Researcher: The target is a putative response regulatory protein from Bacteroidota, possibly just one domain of it.

Target sequence: MRAIIVEDEIHNYRLLKGMVEKLRPDWDIVGWLESVKSTVVWLENNPAPDLIFMDIQLTDGISFSIFDNIQVDSMVIFTTAYDEYALQAFQVNSIDYLLKPVKLEKLEQAIEKFEHLAGPQKNSSDFKPDYHELLEAITQGEKKYRKRFLISGATSFFKLNVEDIAWFYTESRMTTAVTFKNKPYPVDLTMEKLEEQLDPEVFFRVNRSTIIHINAVQKFENHFGGKLILRLIPPFNEPITISRLKATEFKEWIGL

Starting minibinder: SEEELIKRKIAALVQLMILVQDMQFARNDEQFEEYAKQFKEFIKFLRKNPDFADIADAAEILFEQLIFLYNESKKKKKKKKKGKKKKKKN

Backbone model:
């Protein structure tokens, strides 16, 4: 068992490390990380630990932001200084977190739950939740737009970065994202939901079925009735027509 | 107070992360379904307070992703069993 401790106070780290080593002498505490940034760097440069003891609040932010910056394959036991009454109001089970100062009996219970879930036949899984929307809702401030999609393949999952998507189109209630490298990916969102989540300075909905990235515009031409004909990069199989009602808005969006 | 609201939002996040982890590491369909039920009940609990509506909406998106990933995992296991099973008919 390899574990790391994410904790910004040295006396809390020492206490927790000592208790873990007492309860599980054969475990390796392979890292002490004090910040969101240092934890992300460590996880990028080291084999994934089996377990992370993770303080909720760190000096450079809420530790949950780690999950937005990197895929975390480890199980997590949260530690917290928060009032137990606040956690109980939201039905948090007392064995699912460690209230600081950490008590040996509570730590043993949390470790035993982890060992039960992990088991000797732990499956390597591509089952990797995307916490982006949840973190956006918690960190309420200026509106943030979607940065990535989790795409299910036949045998694997991909992170598809929004910046790599040239356009989206829908046909028969199926939405497809097409990258600048001309690779199609299914996206389980409606055009309406995509329009809400995407940065309107970067993406524009040209018609009912199509949303385009600004860099996907190769050229556009005037067409009869005040419409526009649009050519995309990578090419779309059919001409893209922008209606008269959208034509002025499109020109403003593109910078004319 | 705003400090108390922030504490409550963090508590909600803790519960959601625990439920996600429980669903992710569920060992069988019965255990997964029990945790999924708890997750849905928690979303309903959050929706009762308008201050948590955005968190509830985000949690629902995450829940749908977990259900999708779980069902895909079941399809893989079903394909493996079909490839190895001999079917006998009386």

How does this design sit?

Modeller: Its first helix lies along a hydrophobic surface that includes the target's Phe64, Phe67, Phe78 and Leu87. Its first two helices gather around target Phe90, while the third runs past target Leu134 and Pro129. Structures and binding effects here are all computed, reflecting a prediction model's judgment of the interface rather than measurements.

Researcher: The first step puts leucine in place of Ala12 and isoleucine in place of Phe25, both in the binder's first helix. What happens?

Modeller: It ranks far worse. In the template, our best design so far, Ala12 touches target Phe90 and Phe25 rests against target Met75. The variant has no reliable placement, so contacts cannot show which mutation is responsible.

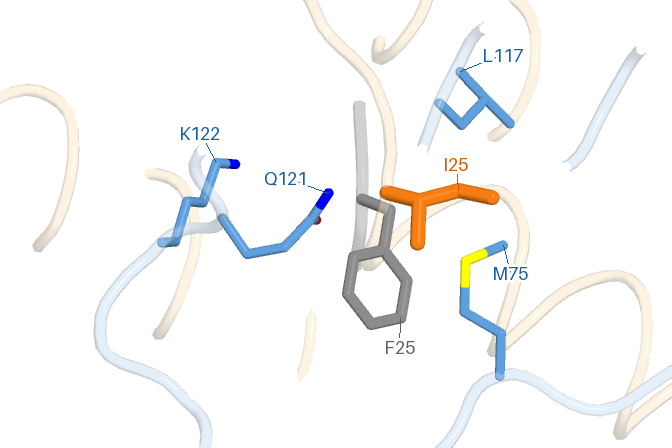
Isoleucine in place of binder Phe25 near target Met75 and Leu117, with the old side chain gray, the new one orange and target residues blue. Throughout, dashed lines are the polar contacts of just the one model drawn; the text goes by what most predictions agree on, which may be fewer bonds.

Researcher: And leucine in place of Ala12 with isoleucine in place of Met17?

Modeller: The ranking is essentially unchanged, so the template stays. Leu12 still meets target Phe90, and Ile17 keeps methionine's hydrophobic partners, target Phe64, Phe67, Phe78 and Tyr131. Since Leu12 is tolerated here, I suspect the loss of Phe25 in the previous step.

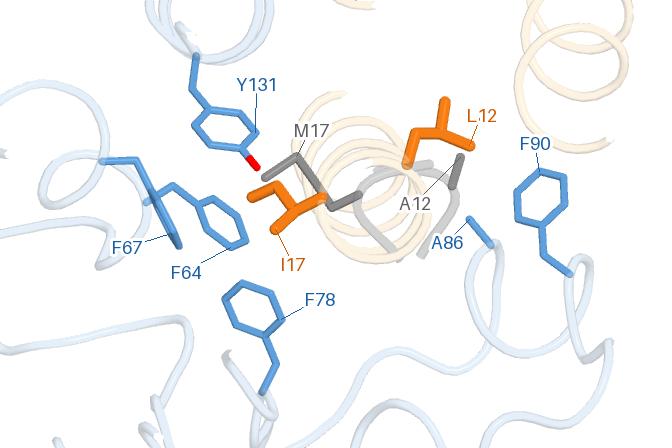
Isoleucine in place of binder Met17 and leucine in place of Ala12, with target Phe64, Phe67, Phe78, Phe90 and Tyr131.

Researcher: What about tryptophan in place of Phe52, in a binder loop, and glutamate in place of Asp54, in the third helix?

Modeller: That ranks about the same and is not kept. The larger ring still lies against target Phe90. Position 54 trades a hydrogen bond with target Gln140 for contact with Ala137, suggesting that bond is dispensable.

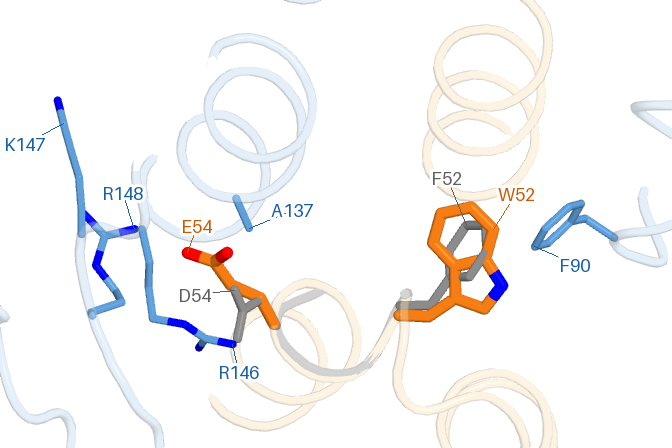
Glutamate in place of binder Asp54 and tryptophan in place of Phe52 near target Ala137 and Phe90, with the old binder overlaid on the new pose.

Researcher: Suppose the binder has phenylalanine in place of Leu16 and serine in place of Gln65.

Modeller: Predicted binding hardly shifts, and the template stands. Phe16 inherits leucine's contact with target Leu134. Gln65 reaches target Pro129, Asp130 and Leu150, hydrogen-bonding to the Asp130 backbone, whereas the shorter serine only grazes Leu150 and Phe157. Glutamine apparently contributes little here.

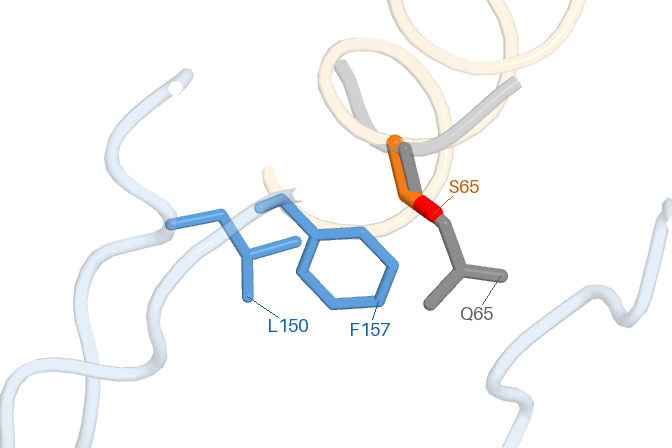
Serine in place of binder Gln65 near target Leu150 and Phe157, with the old binder overlaid on the new pose.

Researcher: How about glutamate in place of Gln21, in the first helix, and phenylalanine in place of Leu46, in the second?

Modeller: This pair is predicted to bind far more weakly, and its position on the target becomes uncertain. In the template, Leu46 touches target Phe90, while Gln21 lies against target Met75 and Val76 and hydrogen-bonds to the Val76 backbone. Glutamate lacks the amide's hydrogen-bond donor, and phenylalanine might crowd its surroundings; either could be the cause.

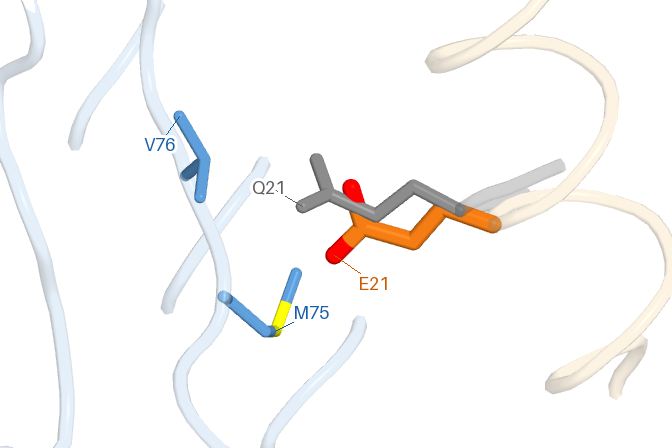
Glutamate in place of binder Gln21 beside target Met75 and Val76, with the variant overlaid on the earlier pose.

Researcher: What follows from glutamine in place of Ile10 and tryptophan in place of Phe45?

Modeller: The design ranks worse. Gln10 keeps isoleucine's neighbors, target Ile62 and Tyr82, and hydrogen-bonds to the tyrosine. Trp45 retains target Phe90 and adds a bond to the Ala89 backbone, but binder Arg8, Ala11 and Ala12 all lose Phe90. The new bonds may not repay disturbed packing and a polar group in a greasy spot.

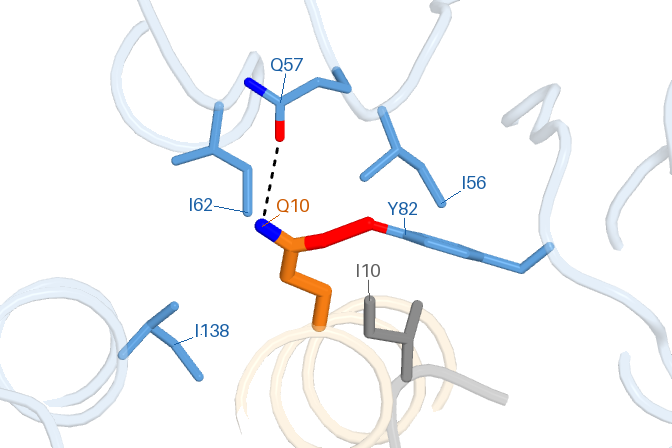
Glutamine in place of binder Ile10, with target Ile56, Ile62 and Tyr82.

Researcher: Take tyrosine in place of Phe42, in the second helix, and phenylalanine in place of Leu66, in the third.

Modeller: It ranks level with the template, which stays. Tyr42 keeps target Phe90, hydrogen-bonds to its backbone and reaches Gln91. Phe66, like leucine, meets target Phe127 and Pro129. Binder Gln65 meanwhile loses Pro129 and Asp130, so gains and losses may cancel.

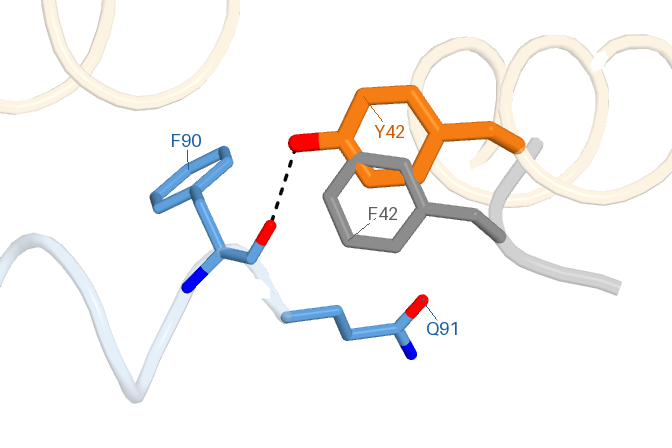
Tyrosine in place of binder Phe42, beside target Phe90 and Gln91.

Researcher: Early in the first helix, what of arginine in place of Lys7 and proline in place of Ile10?

Modeller: Weaker binding is predicted. Position 7 exchanges contact with target Tyr82 for a salt bridge to Asp83, and Pro10 keeps Tyr82 but loses Ile62. Proline also tends to disrupt helices. Both replacements of Ile10 come with a drop, hinting that it matters, though neither is isolated.

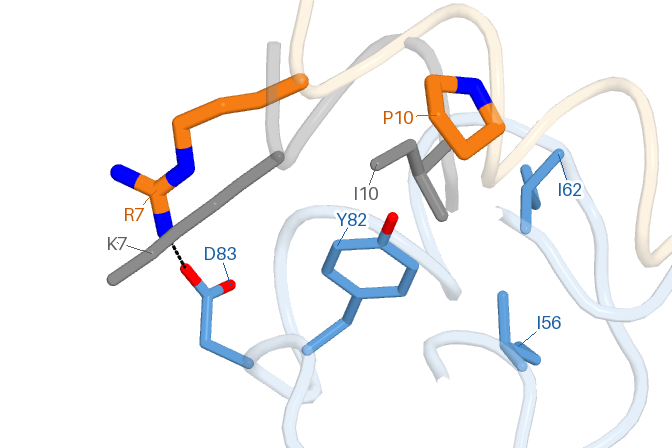
Proline in place of binder Ile10 and arginine in place of Lys7, with target Ile62, Tyr82 and Asp83.

Researcher: And lysine in place of Arg8 with valine in place of Ile61?

Modeller: The ranking barely moves, so neither is adopted. Lysine's long chain meets target Phe90 as arginine's does. The shorter Val61 loses target Glu133, a contact that seems to count for little.

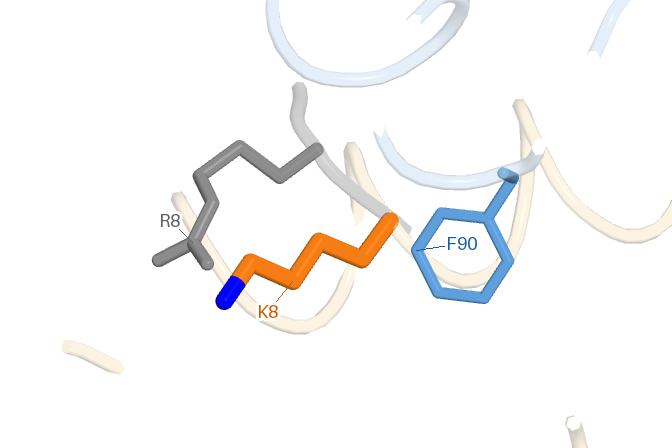
Lysine in place of binder Arg8, beside target Phe90.

Researcher: What does the first helix make of methionine in place of Ala11 and valine in place of Leu13?

Modeller: This design ranks better and becomes the template. Ala11 touches target Leu87 and Phe90; the longer, flexible methionine gives up Phe90 but reaches Ile56, Tyr82, Leu87 and Tyr97. Val13 keeps leucine's partners, target Phe64, Leu134 and Ile138, and binder Val14 and Ile18 gain target Phe78. Fuller hydrophobic packing is a plausible explanation, though the mutations share the credit.

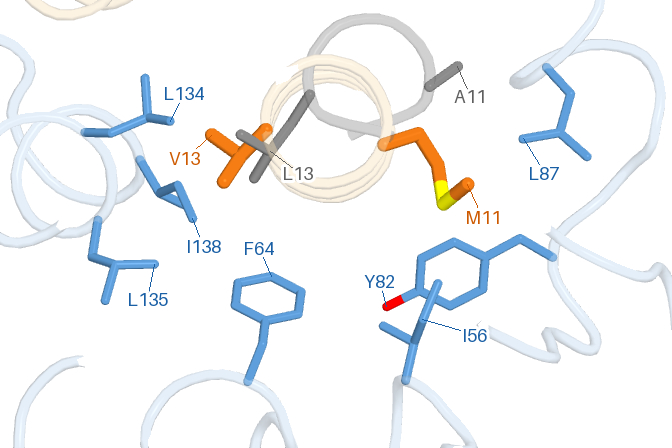
Methionine in place of binder Ala11 and valine in place of Leu13, with target Ile56, Phe64, Tyr82, Leu87 and Leu134.

Researcher: From there, how do leucine in place of Met11 and arginine in place of Gln21 fare?

Modeller: They rank worse, leaving the template intact. Leu11 loses target Ile56 and shifts toward Ala86 and Phe90, despite a backbone hydrogen bond to Tyr97. Arg21 keeps the bond to target Val76 and forms a salt bridge with Asp96, but loses Met75 and sits near the positive Lys113. Shorter reach or charge repulsion could be responsible.

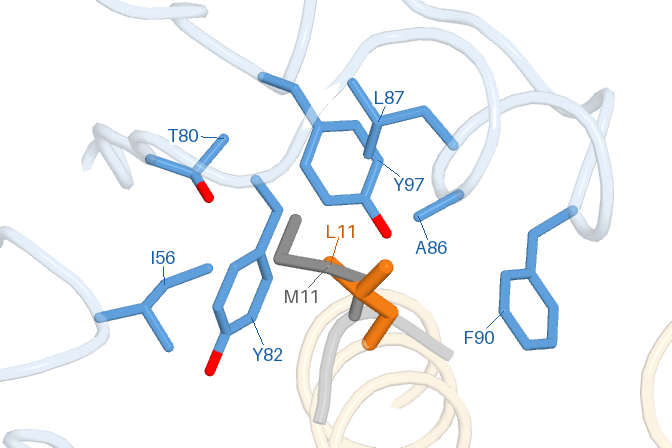
Leucine in place of binder Met11, with target Ile56, Tyr82, Ala86, Leu87, Phe90 and Tyr97.

Researcher: What about alanine in place of Met17 and tyrosine in place of Phe68, the latter in the third helix?

Modeller: The pair is predicted to bind more weakly and is dropped. Ala17 keeps target Phe64 and Tyr131 but falls short of Phe67, and binder Ile10 and Val14 lose Phe64. Tyr68 has no lasting contact, whereas phenylalanine touches target Ser152. With isoleucine tolerated earlier, position 17 may simply need hydrophobic bulk.

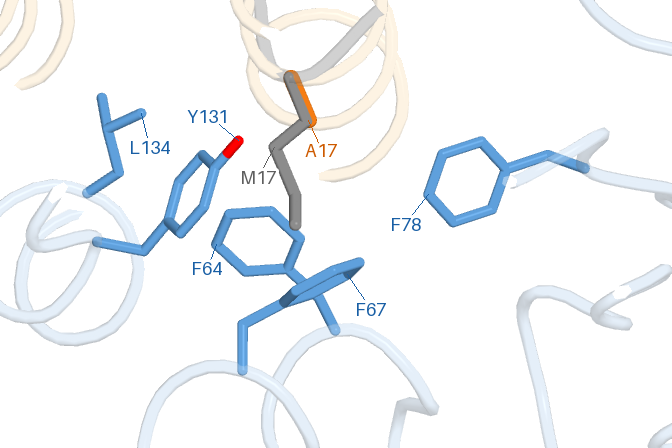
Alanine in place of binder Met17, with target Phe64, Phe67, Phe78 and Tyr131.

Researcher: Consider alanine in place of Asp54 and aspartate in place of Gln65.

Modeller: Tighter binding is predicted, and both mutations join the template. Asp54 only brushes target Ala137 and Gln140, while alanine settles against Gly141. Asp65 gives up glutamine's contact with target Asp130, keeps Leu150 and forms a salt bridge with Arg146. Binder Asp57 and Ile61 also gain target Lys144 and Tyr145. Charge pairing may help draw this helix in, though Ala54 could contribute too.

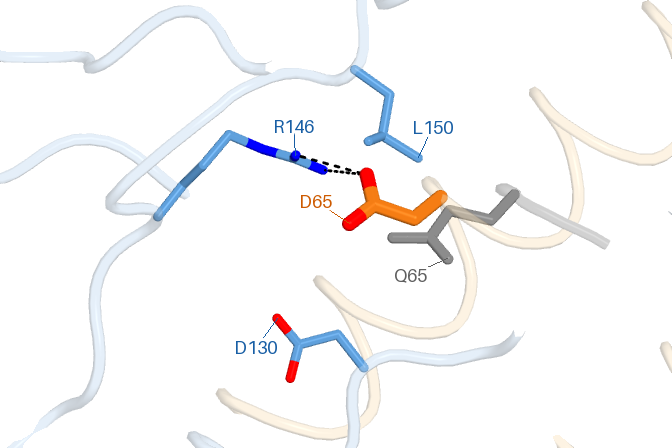
Aspartate in place of binder Gln65, with target Asp130, Arg146 and Leu150.

Researcher: And glutamine in place of Arg27, in a binder loop, with arginine in place of Lys76, in the third helix?

Modeller: It ranks much the same, so the template holds. Position 27 moves its hydrogen bonding from the backbone of target Glu115 and His116 to that of Leu117. Unlike the unengaged lysine, Arg76 bonds to target Ser152 and touches Phe157. Binder Arg8 and Leu46 lose target Phe90, perhaps offsetting that gain.

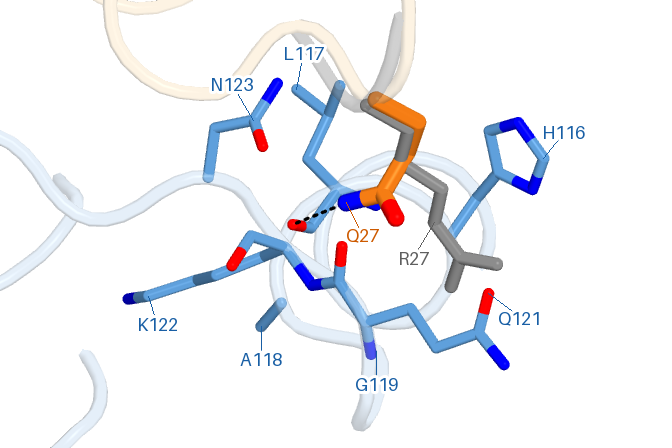
Glutamine in place of binder Arg27, with target His116, Leu117 and Ala118.

Researcher: Which design is best overall?

Modeller: The one carrying Met11, Val13, Ala54 and Asp65. It ranks far better than the start, with a confidently predicted interface.

Final sequence: SEEELIKRKIMAVVQLMILVQDMQFARNDEQFEEYAKQFKEFIKFLRKNPDFAAIADAAEILFEDLIFLYNESKKKKKKKKKGKKKKKKN

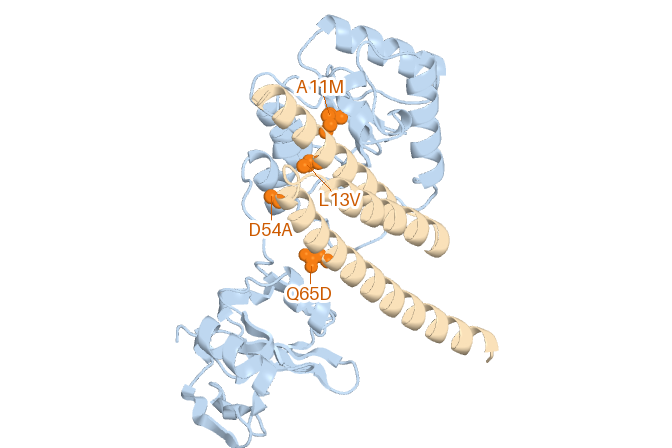
The whole final complex, with the target pale blue, the binder pale orange and side chains that differ from the start as orange spheres.

Researcher: What does this target want from a binder?

Modeller: The predictions favor a hydrophobic first helix: isoleucine at 10, a long, flexible side chain at 11 reaching target Ile56 and Tyr97, and aliphatic residues at 13, 14 and 17 around target Phe64. Binder positions 42, 45, 46 and 52 supply nonpolar surface for target Phe90, while Gln21 and Phe25 meet target Met75. On the third helix, they favor a small residue at 54 together with aspartate at 65 facing target Arg146.

Because the mutations come in pairs, the warnings are tentative: avoid glutamine or proline at 10, a charge at 21, alanine at 17 and losing the ring at 25. Extra hydrogen bonds or salt bridges bring no predicted gain in these steps when hydrophobic contacts are lost alongside them.